Researcher: The target is a peptidyl-prolyl cis-trans isomerase from Mesangiospermae: MPSSSSRSGAGGDKVKASHILIKHQESRRKFSWKDPEGRVISNTTKEAAVSQLKSIREDIVSGKAKFQDIAATHSHCSSAKRGGDLGSFGKGQMQKPFEEATFALKVGEISDIVETESGVHIILRTA

The starting nanobody, numbered sequentially along its chain, is: EVQLVESGGGVVQPGGSLRLSCAASGFTFSDYAMSWVRQAPGKGPEWVSSIVNSGSTALYADSVKGRFTISRDNSKNTLYLQMNSLRPEDTALYYCARDDDARPPPRLDVSSQGTLVTVSS

Here is the predicted structure of the unmutated complex.
């Protein structure tokens, strides 16, 4: 098929991803649907949040848990109500460390721990 | 098809009040935490306030704490910002945005028009 995009700028590369976010006392915004007053978040060190998320990642990668189920129960992001789903996004739409990690994943792959100003994440690329 | 339409801005004297509204459509509003962001002339975007999905808890930038109140009505798909004791430094274009902790604050060129607040004597 002929392409009509030969004179366009960068292509409209998009990915689809889900994530699990654990917030901690250094997070930009220390509240969530799970912790509306931020009491737990404000008393959680970054190291503890990373440790919790590594354990979660091991359970998911080994097949003991499903990503979407853990997101719904443990993620501090409002996307927890959607099993962690963030939908599709292109470059320039997410915090830079999040974007870079997601675009480096193969479809179906789960990232290592990713730090942003929001907290610590693991990311599942779904498309 | 996601649409966020801000309103309620205007010109007001220092010490005055304004109430901003943000009408949402094209998504399930009650599934999203929401934010207000402002951009003063010649400055980058500044986060102002956020509110959780349910509306039960809000967080504010130090510069507006005690003067601004964020709220939401999930039955009307509407987000609000009550701004009291306004100061000249609150002059900015105000926008609402979905807040999912992976996204940065919206930039002027990716939101609708925003609503302009001008505080001057």
């Amino acid at each position: 098929m002929p392409s009509s995009s030969s004179r366009s700028g960068a292509g409209g590369d998009k990915v689809k991803a889900s994530h699990i976010l654990i917030k901690h006392q250094e997070s930009r915004r220390k509240f969530s649907w799970k912790d509306p007053e931020g009491r737990v978040i404000s008393n959680t060190t970054k190291e503890a949040a990373v440790s919790q998320l590594k354990s979660i990642r091991e359970d998911i990668v080994s097949g003991k848990a499903k990503f979407q189920d853990i997101a719904a129960t443990h993620s501090h992001c409002s996307s927890a109500k959607r099993g962690g789903d963030l939908g599709s996004f292109g470059k320039g739409q997410m915090q830079k460390p999040f974007e870079e990690a997601t675009f480096a994943l193969k479809v179906g792959e789960i990232s290592d721990i990713v730090e942003t100003e929001s907290g610590v994440h693991i990311i599942l690329r779904t498309a | 098809e996601v649409q966020l339409v801000e309103s309620g801005g205007g010109v007001v004297q220092p010490g005055g009040s304004l109430r901003l509204s943000c009408a949402a459509s094209g998504f399930t509003f009650s599934d999203y935490a929401m934010s207000w962001v402002r951009q003063a002339p010649g400055k980058g975007p500044e986060w102002v306030s956020s509110i959780v999905n349910s509306g039960s808890t809000a967080l504010y930038a130090d510069s507006v704490k005690g003067r601004f109140t964020i709220s939401r009505d999930n039955s009307k798909n509407t987000l609000y910002l009550q701004m009291n004791s306004l100061r000249p430094e609150d002059t900015a274009l105000y926008y609402c945005a979905r807040d999912d902790d992976a996204r940065p604050p919206p930039r002027l060129d990716v939101s609708s028009q925003g609503t302009l607040v001008t505080v001057s004597s």

Modeller: All structures and binding outcomes here are computed predictions, not experimental measurements.

Researcher: The first trial is T57A/L59V. What happens?

Modeller: Binder Thr57 touches target Pro36 and hydrogen-bonds to its backbone, while Leu59 rests against target Arg29 and Phe31. The predicted effect is positive, and this becomes the parent sequence. Ala57 keeps the Pro36 contact and Val59 keeps Phe31. The hydrogen bond seems dispensable, though the contacts don't explain the gain.

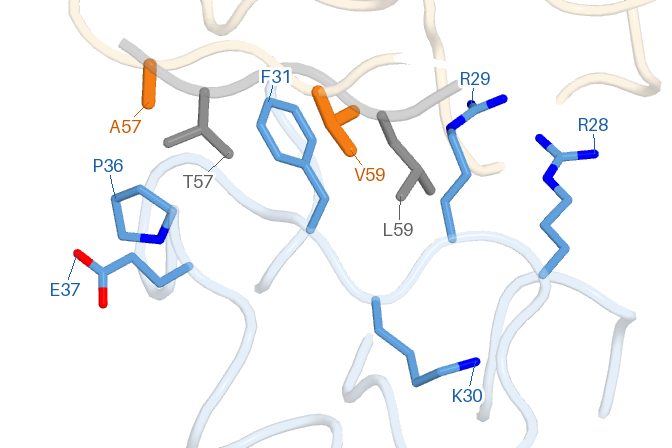
T57A/L59V near target Arg29, Phe31 and Pro36, with old side chains gray, new ones orange and target residues blue. Dashes in these pictures mark polar contacts in a single prediction; a bond that most other predictions lack is treated as absent in the text.

Researcher: What about A57N/A102I?

Modeller: Binder Ala57 touches target Pro36. Ala102 sits against target Leu86 and Phe98, and its backbone hydrogen-bonds to Gln95. The variant is a poorer predicted binder. Asn57 restores the bond to Pro36, while Ile102 trades Leu86 for target His19, Met94 and His121. Binder Asp31 loses target Arg82 as Asp100 gains it, so the added bulk may shift the binder.

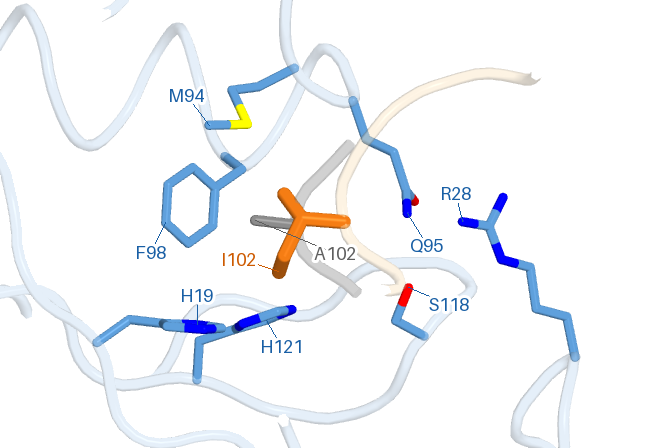
A102I among target His19, Met94, Phe98 and His121.

Researcher: How does Y32R/D101G fare?

Modeller: Binder Tyr32 leans on target Arg82. Asp101 forms a salt bridge with target Lys23, touches Leu21 and Cys77, and hydrogen-bonds through its backbone to Gln95 and Ser118. The pair is computed to be strongly unfavorable. No reliable bound arrangement emerges. Glycine cannot make the salt bridge and arginine might repel Arg82, so either could be responsible.

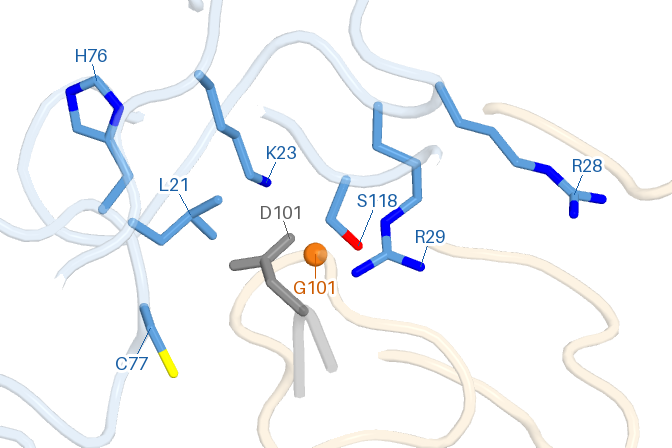
D101G near target Leu21, Lys23, Arg29 and Cys77.

Researcher: And S30W/I51G?

Modeller: Binder Ser30 only grazes target Lys81, as Ile51 does target Phe31. By the model, this variant is less likely to bind. Trp30 still just brushes Lys81, Gly51 has no consistent contact, and binder Ala102 loses target Leu86. Removing the isoleucine side chain may loosen the nanobody's own packing.

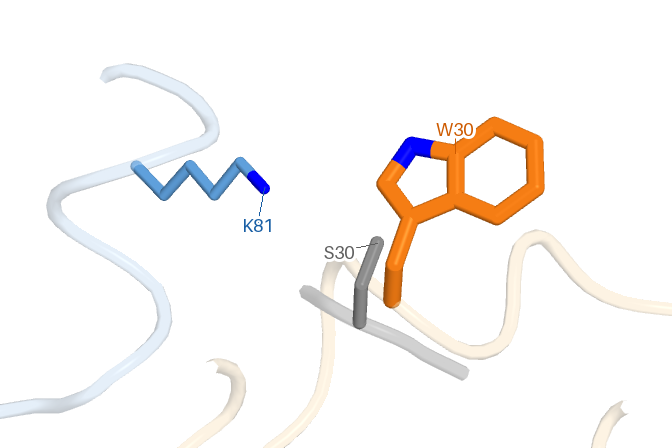
S30W beside target Lys81.

Researcher: What does A33S/S50K do?

Modeller: Binder Ala33 lightly touches target Ser78, and Ser50 skims target Arg29 and Phe31. The predicted effect is strongly negative. The binder's placement becomes uncertain, plausibly because a long, positive lysine crowds and repels Arg29.

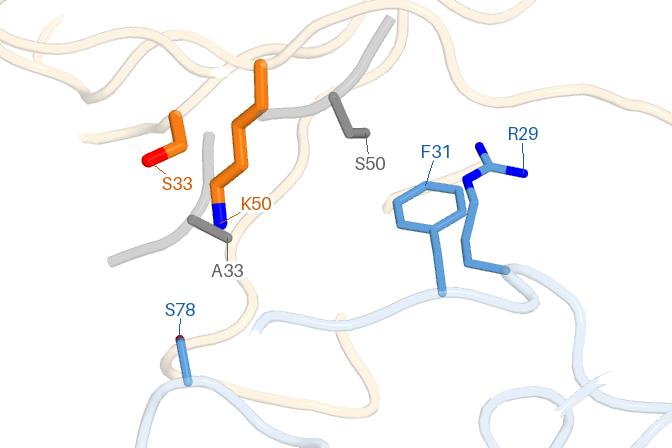
A33S/S50K near target Arg29, Phe31 and Ser78.

Researcher: And Y32N/S50R?

Modeller: Binder Tyr32 lies against target Arg82, with Ser50 at the edge of target Arg29 and Phe31. This is a far poorer predicted binder, with no dependable complex. A positive charge at position 50 is again suspect, although losing the tyrosine ring may also matter.

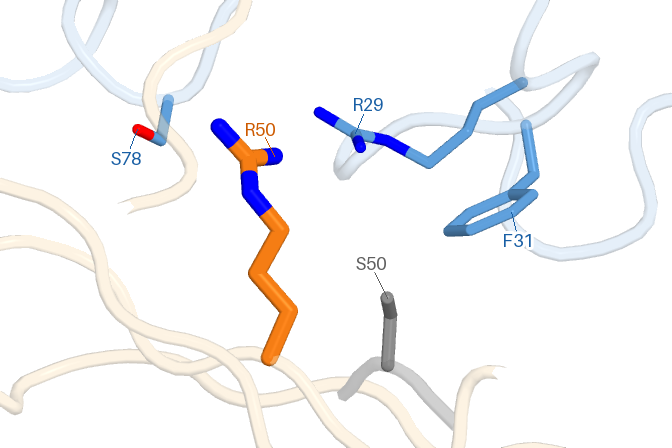
S50R near target Arg29, Phe31 and Ser78.

Researcher: What comes of A58I/D101Y?

Modeller: Binder Ala58 hardly reaches target Phe31, whereas Asp101 pairs with target Lys23 beside Leu21 and Cys77. The model makes binding much less likely and gives no trustworthy geometry. A bulky, neutral ring probably suits this basic site poorly.

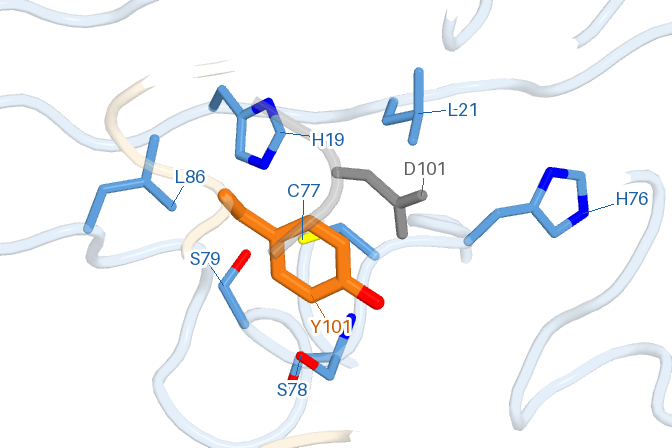
D101Y overlaid on the parent pose, near target His19, Leu21, Cys77 and Leu86.

Researcher: How about D99E/D101Q?

Modeller: Both binder aspartates form salt bridges, Asp99 with target Arg29 and Asp101 with target Lys23. Replacing them is computed to be highly unfavorable, and the new contacts cannot be assigned. Glutamate keeps the charge but adds length, while glutamine adds length and drops the charge, so reach, charge or both may matter.

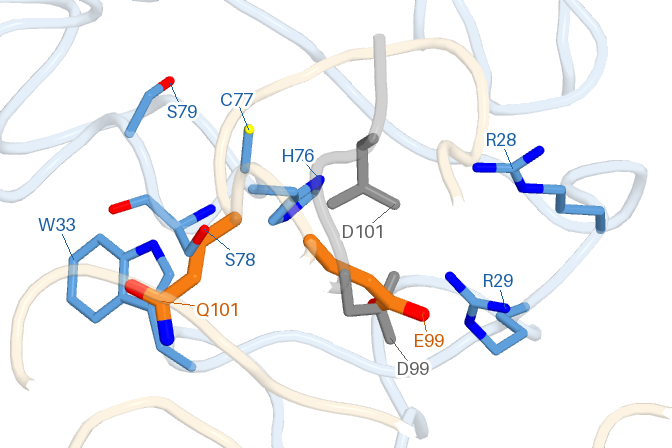
D99E/D101Q overlaid on the parent pose, near target Arg29, Cys77 and Ser78.

Researcher: What happens with N53H/D101Y?

Modeller: Binder Asn53 brushes target Ser78 and Lys81, and Asp101 holds target Lys23. The predicted effect is sharply negative, with no well-defined complex. Tyr101 has now fared badly alongside two different mutations, which points toward position 101 without isolating it.

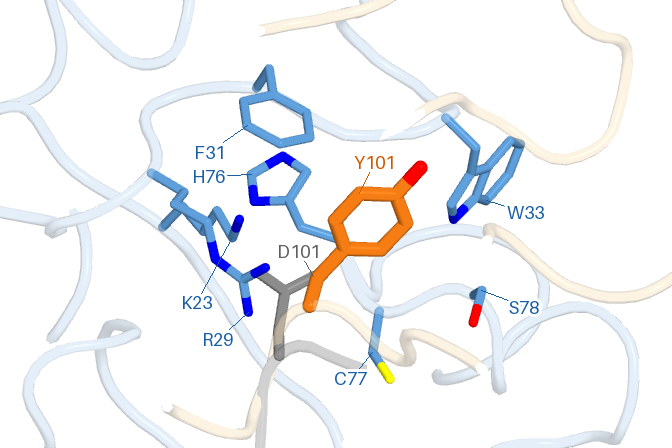
D101Y near target Lys23, Arg29, Trp33 and Cys77.

Researcher: And A33Q/R107Y?

Modeller: Binder Ala33 just reaches target Ser78, and Arg107 has no lasting target contact. The result is a far better predicted binder and becomes the parent sequence. Gln33 fits against target Phe31 and Ser78, while Tyr107 lies against target Arg29, which binder Trp47 no longer touches. Binder Ala102 also gains target Met94. Glutamine may fill a gap, and tyrosine may offer Arg29 an aromatic face in place of a like charge. Neither can take sole credit.

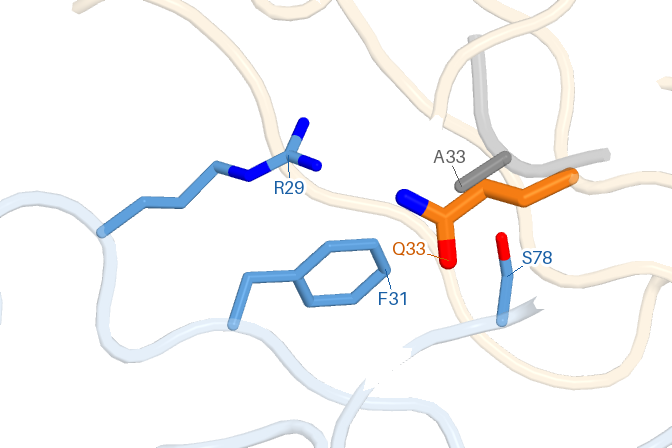
A33Q near target Arg29, Phe31 and Ser78.

Researcher: What does V52M/V59L do?

Modeller: Binder Val52 touches target Phe31 and Trp33, and Val59 also meets Phe31. The pair is computed to be favorable, so both mutations join the parent sequence. Met52 spans target Phe31, Ser32, Trp33 and Pro36, and the restored Leu59 reaches Arg29 as well as Phe31. Binder Ala57 switches from Pro36 to Phe31. The longer hydrophobic side chains probably cover this target loop more fully.

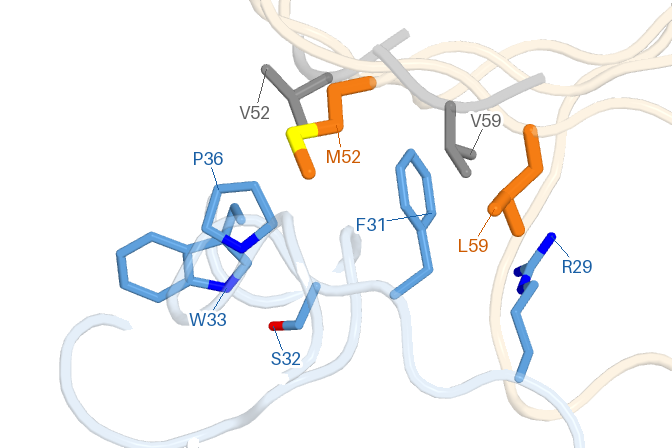
V52M/V59L beside target Arg29, Phe31, Ser32, Trp33 and Pro36.

Researcher: How does M52N/P104R fare?

Modeller: Binder Met52 covers that loop, and Pro104 rests on target Met94 and Gln95. The variant is much less likely to bind, by the model. Arg104 keeps those contacts and adds hydrogen bonds to the target backbone at Gly92 and Gln93, but Asn52 only skims Phe31 and Pro36. Binder Asp31 loses target Arg82, and Gln33 loses target Ser78. The new bonds apparently cannot offset lost packing, or perhaps the loss of proline's rigidity.

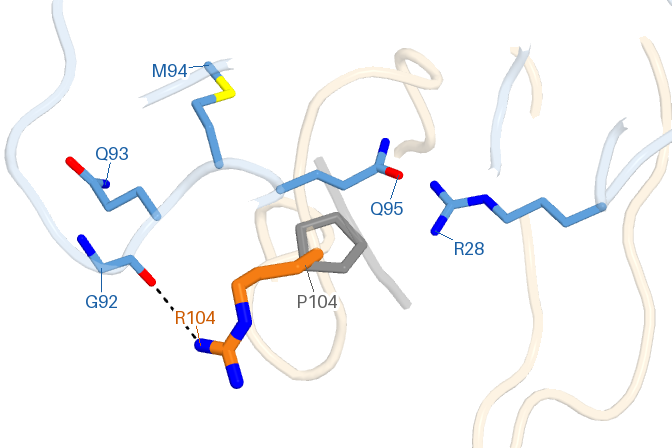
P104R near target Gly92, Gln93, Met94 and Gln95.

Researcher: What about D101N/A102S?

Modeller: In this parent sequence, binder Asp101 forms salt bridges with both target Lys23 and Arg29, and Ala102 nestles among target Leu86, Met94 and Phe98. The predicted effect is strongly negative, leaving no reliable pose. Both mutations roughly preserve size, which suggests a chemical cause: lost charge at 101, a hydroxyl in a hydrophobic pocket at 102, or both.

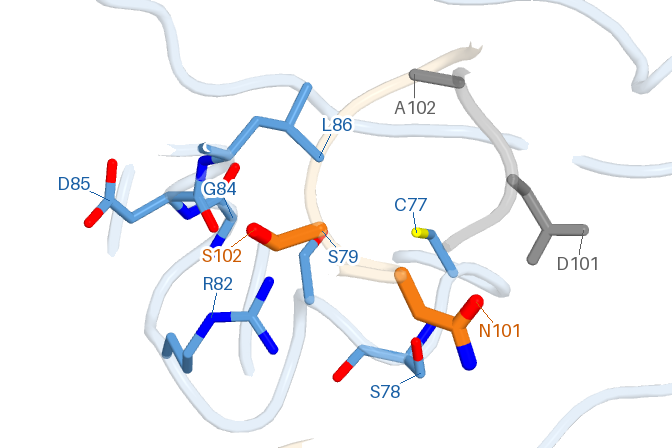
D101N/A102S overlaid on the parent pose, near target Cys77, Ser78, Arg82 and Leu86.

Researcher: And D100E/P105Y?

Modeller: Binder Asp100 touches target Leu86, and Pro105 touches target Arg28. This is a poorer predicted binder. Glu100 adds a salt bridge to target Arg82 and Tyr105 adds contact with Arg29, but binder Ala102 loses target Leu86 and Met94, and Asp101 sits less snugly against target Lys23. Gains at the edges may come from unseating the middle of the binder loop.

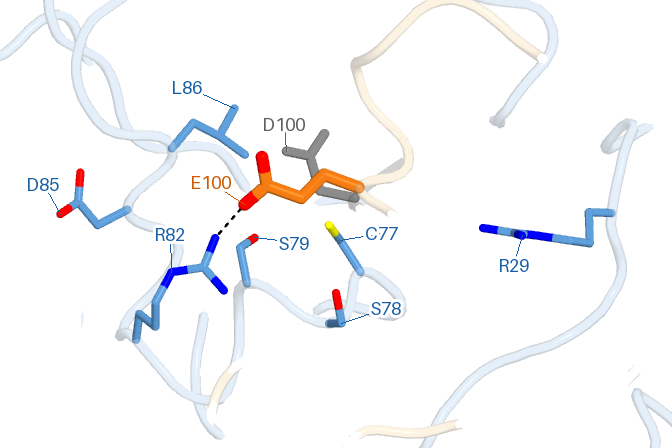
D100E near target Ser78, Arg82 and Leu86.

Researcher: What comes of D99L/D100E?

Modeller: Binder Asp99 pairs with target Arg29 and hydrogen-bonds through its backbone to Ser78, while Asp100 meets target Leu86. The change is computed to be very unfavorable. Leu99 keeps the backbone bond and touches Arg29, but cannot balance its charge. Glu100 trades Leu86 for a salt bridge to target Arg82, which binder Asp31 loses. Glu100 also appears in the previous, milder setback, so the missing charge at 99 is a likely extra cost.

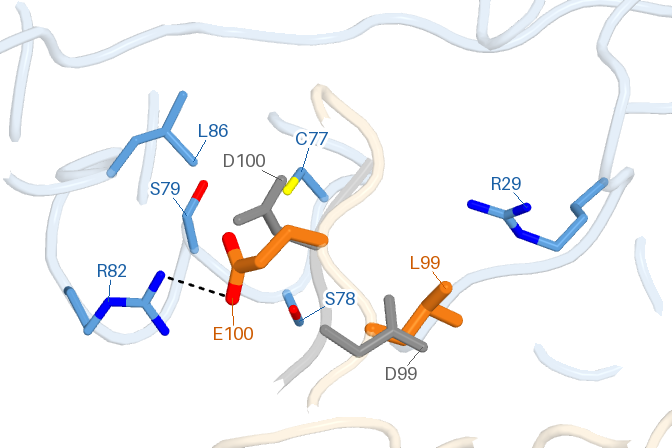
D99L/D100E near target Arg29, Ser78, Arg82 and Leu86.

Researcher: How about M52W/D99Q?

Modeller: Binder Met52 lies along the target's Phe31 loop, and Asp99 bridges to target Arg29. By the model, binding is far less likely, and no placement is convincing. Tryptophan may be too bulky, and glutamine gives up the negative charge, but their effects cannot be separated.

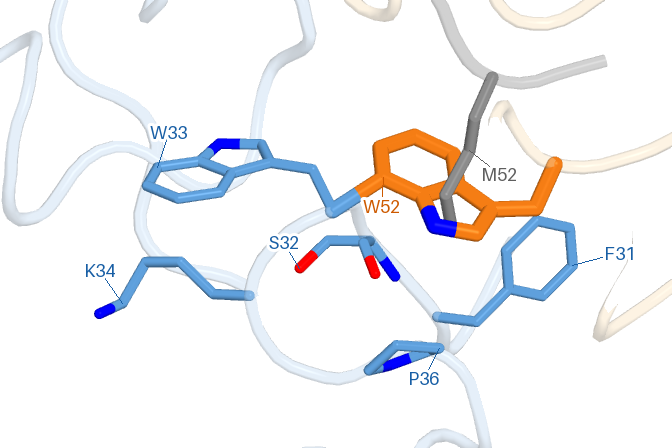
M52W beside target Phe31, Ser32, Trp33 and Pro36.

Researcher: What does M52I/A102V do?

Modeller: Binder Met52 touches target Phe31, Ser32, Trp33 and Pro36, and Ala102 meets target Leu86, Met94 and Phe98. The predicted effect is negative. Val102 keeps alanine's contacts, but Ile52 loses Trp33, and binder Gln33 loses target Ser78. Side chains that branch close to the backbone may fit less well at either site.

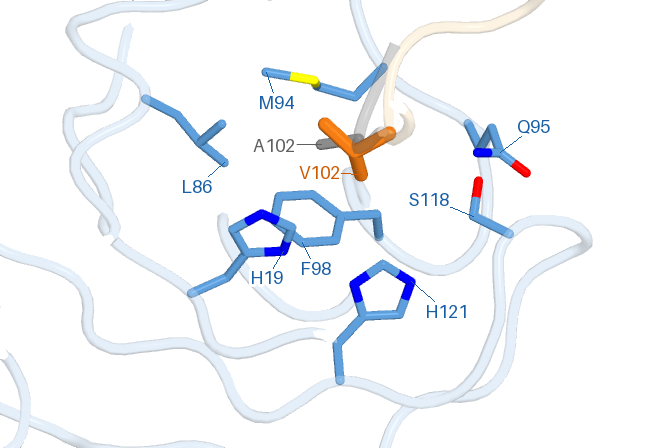
A102V among target Leu86, Met94, Gln95 and Phe98.

Researcher: Which design comes out best overall?

Modeller: The one carrying A33Q/V52M/T57A/R107Y, with position 59 back to leucine. It is a far better predicted binder than the start, and its interface is modelled with confidence. Its sequence is: EVQLVESGGGVVQPGGSLRLSCAASGFTFSDYQMSWVRQAPGKGPEWVSSIMNSGSAALYADSVKGRFTISRDNSKNTLYLQMNSLRPEDTALYYCARDDDARPPPYLDVSSQGTLVTVSS

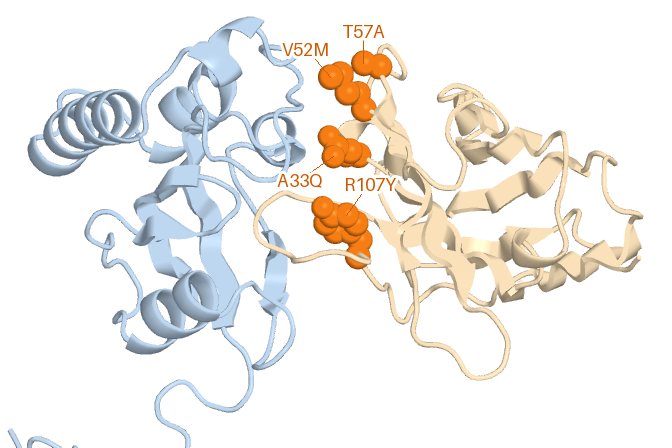
The final complex, with the target pale blue, the binder pale orange and side chains that differ from the start as orange spheres.

Researcher: What does this target want from a binder?

Modeller: The predictions favor short acidic side chains at binder positions 99 and 101, facing target Arg29 and Lys23. Beside them, they favor a small, nonpolar Ala102 against target Leu86, Met94 and Phe98, with its backbone bonded to Gln95. The target's Phe31 loop is best matched by flexible, hydrophobic Met52 with Ala57 and Leu59. Binder Gln33 spans target Phe31 and Ser78, while Tyr107 touches and hydrogen-bonds to target Arg29.

The predictions argue against replacing Asp99 or Asp101, placing a long positive side chain at 50, enlarging 102, or adding peripheral polar bonds at the expense of existing packing. Because every trial pairs two mutations, these preferences for individual positions remain inferences.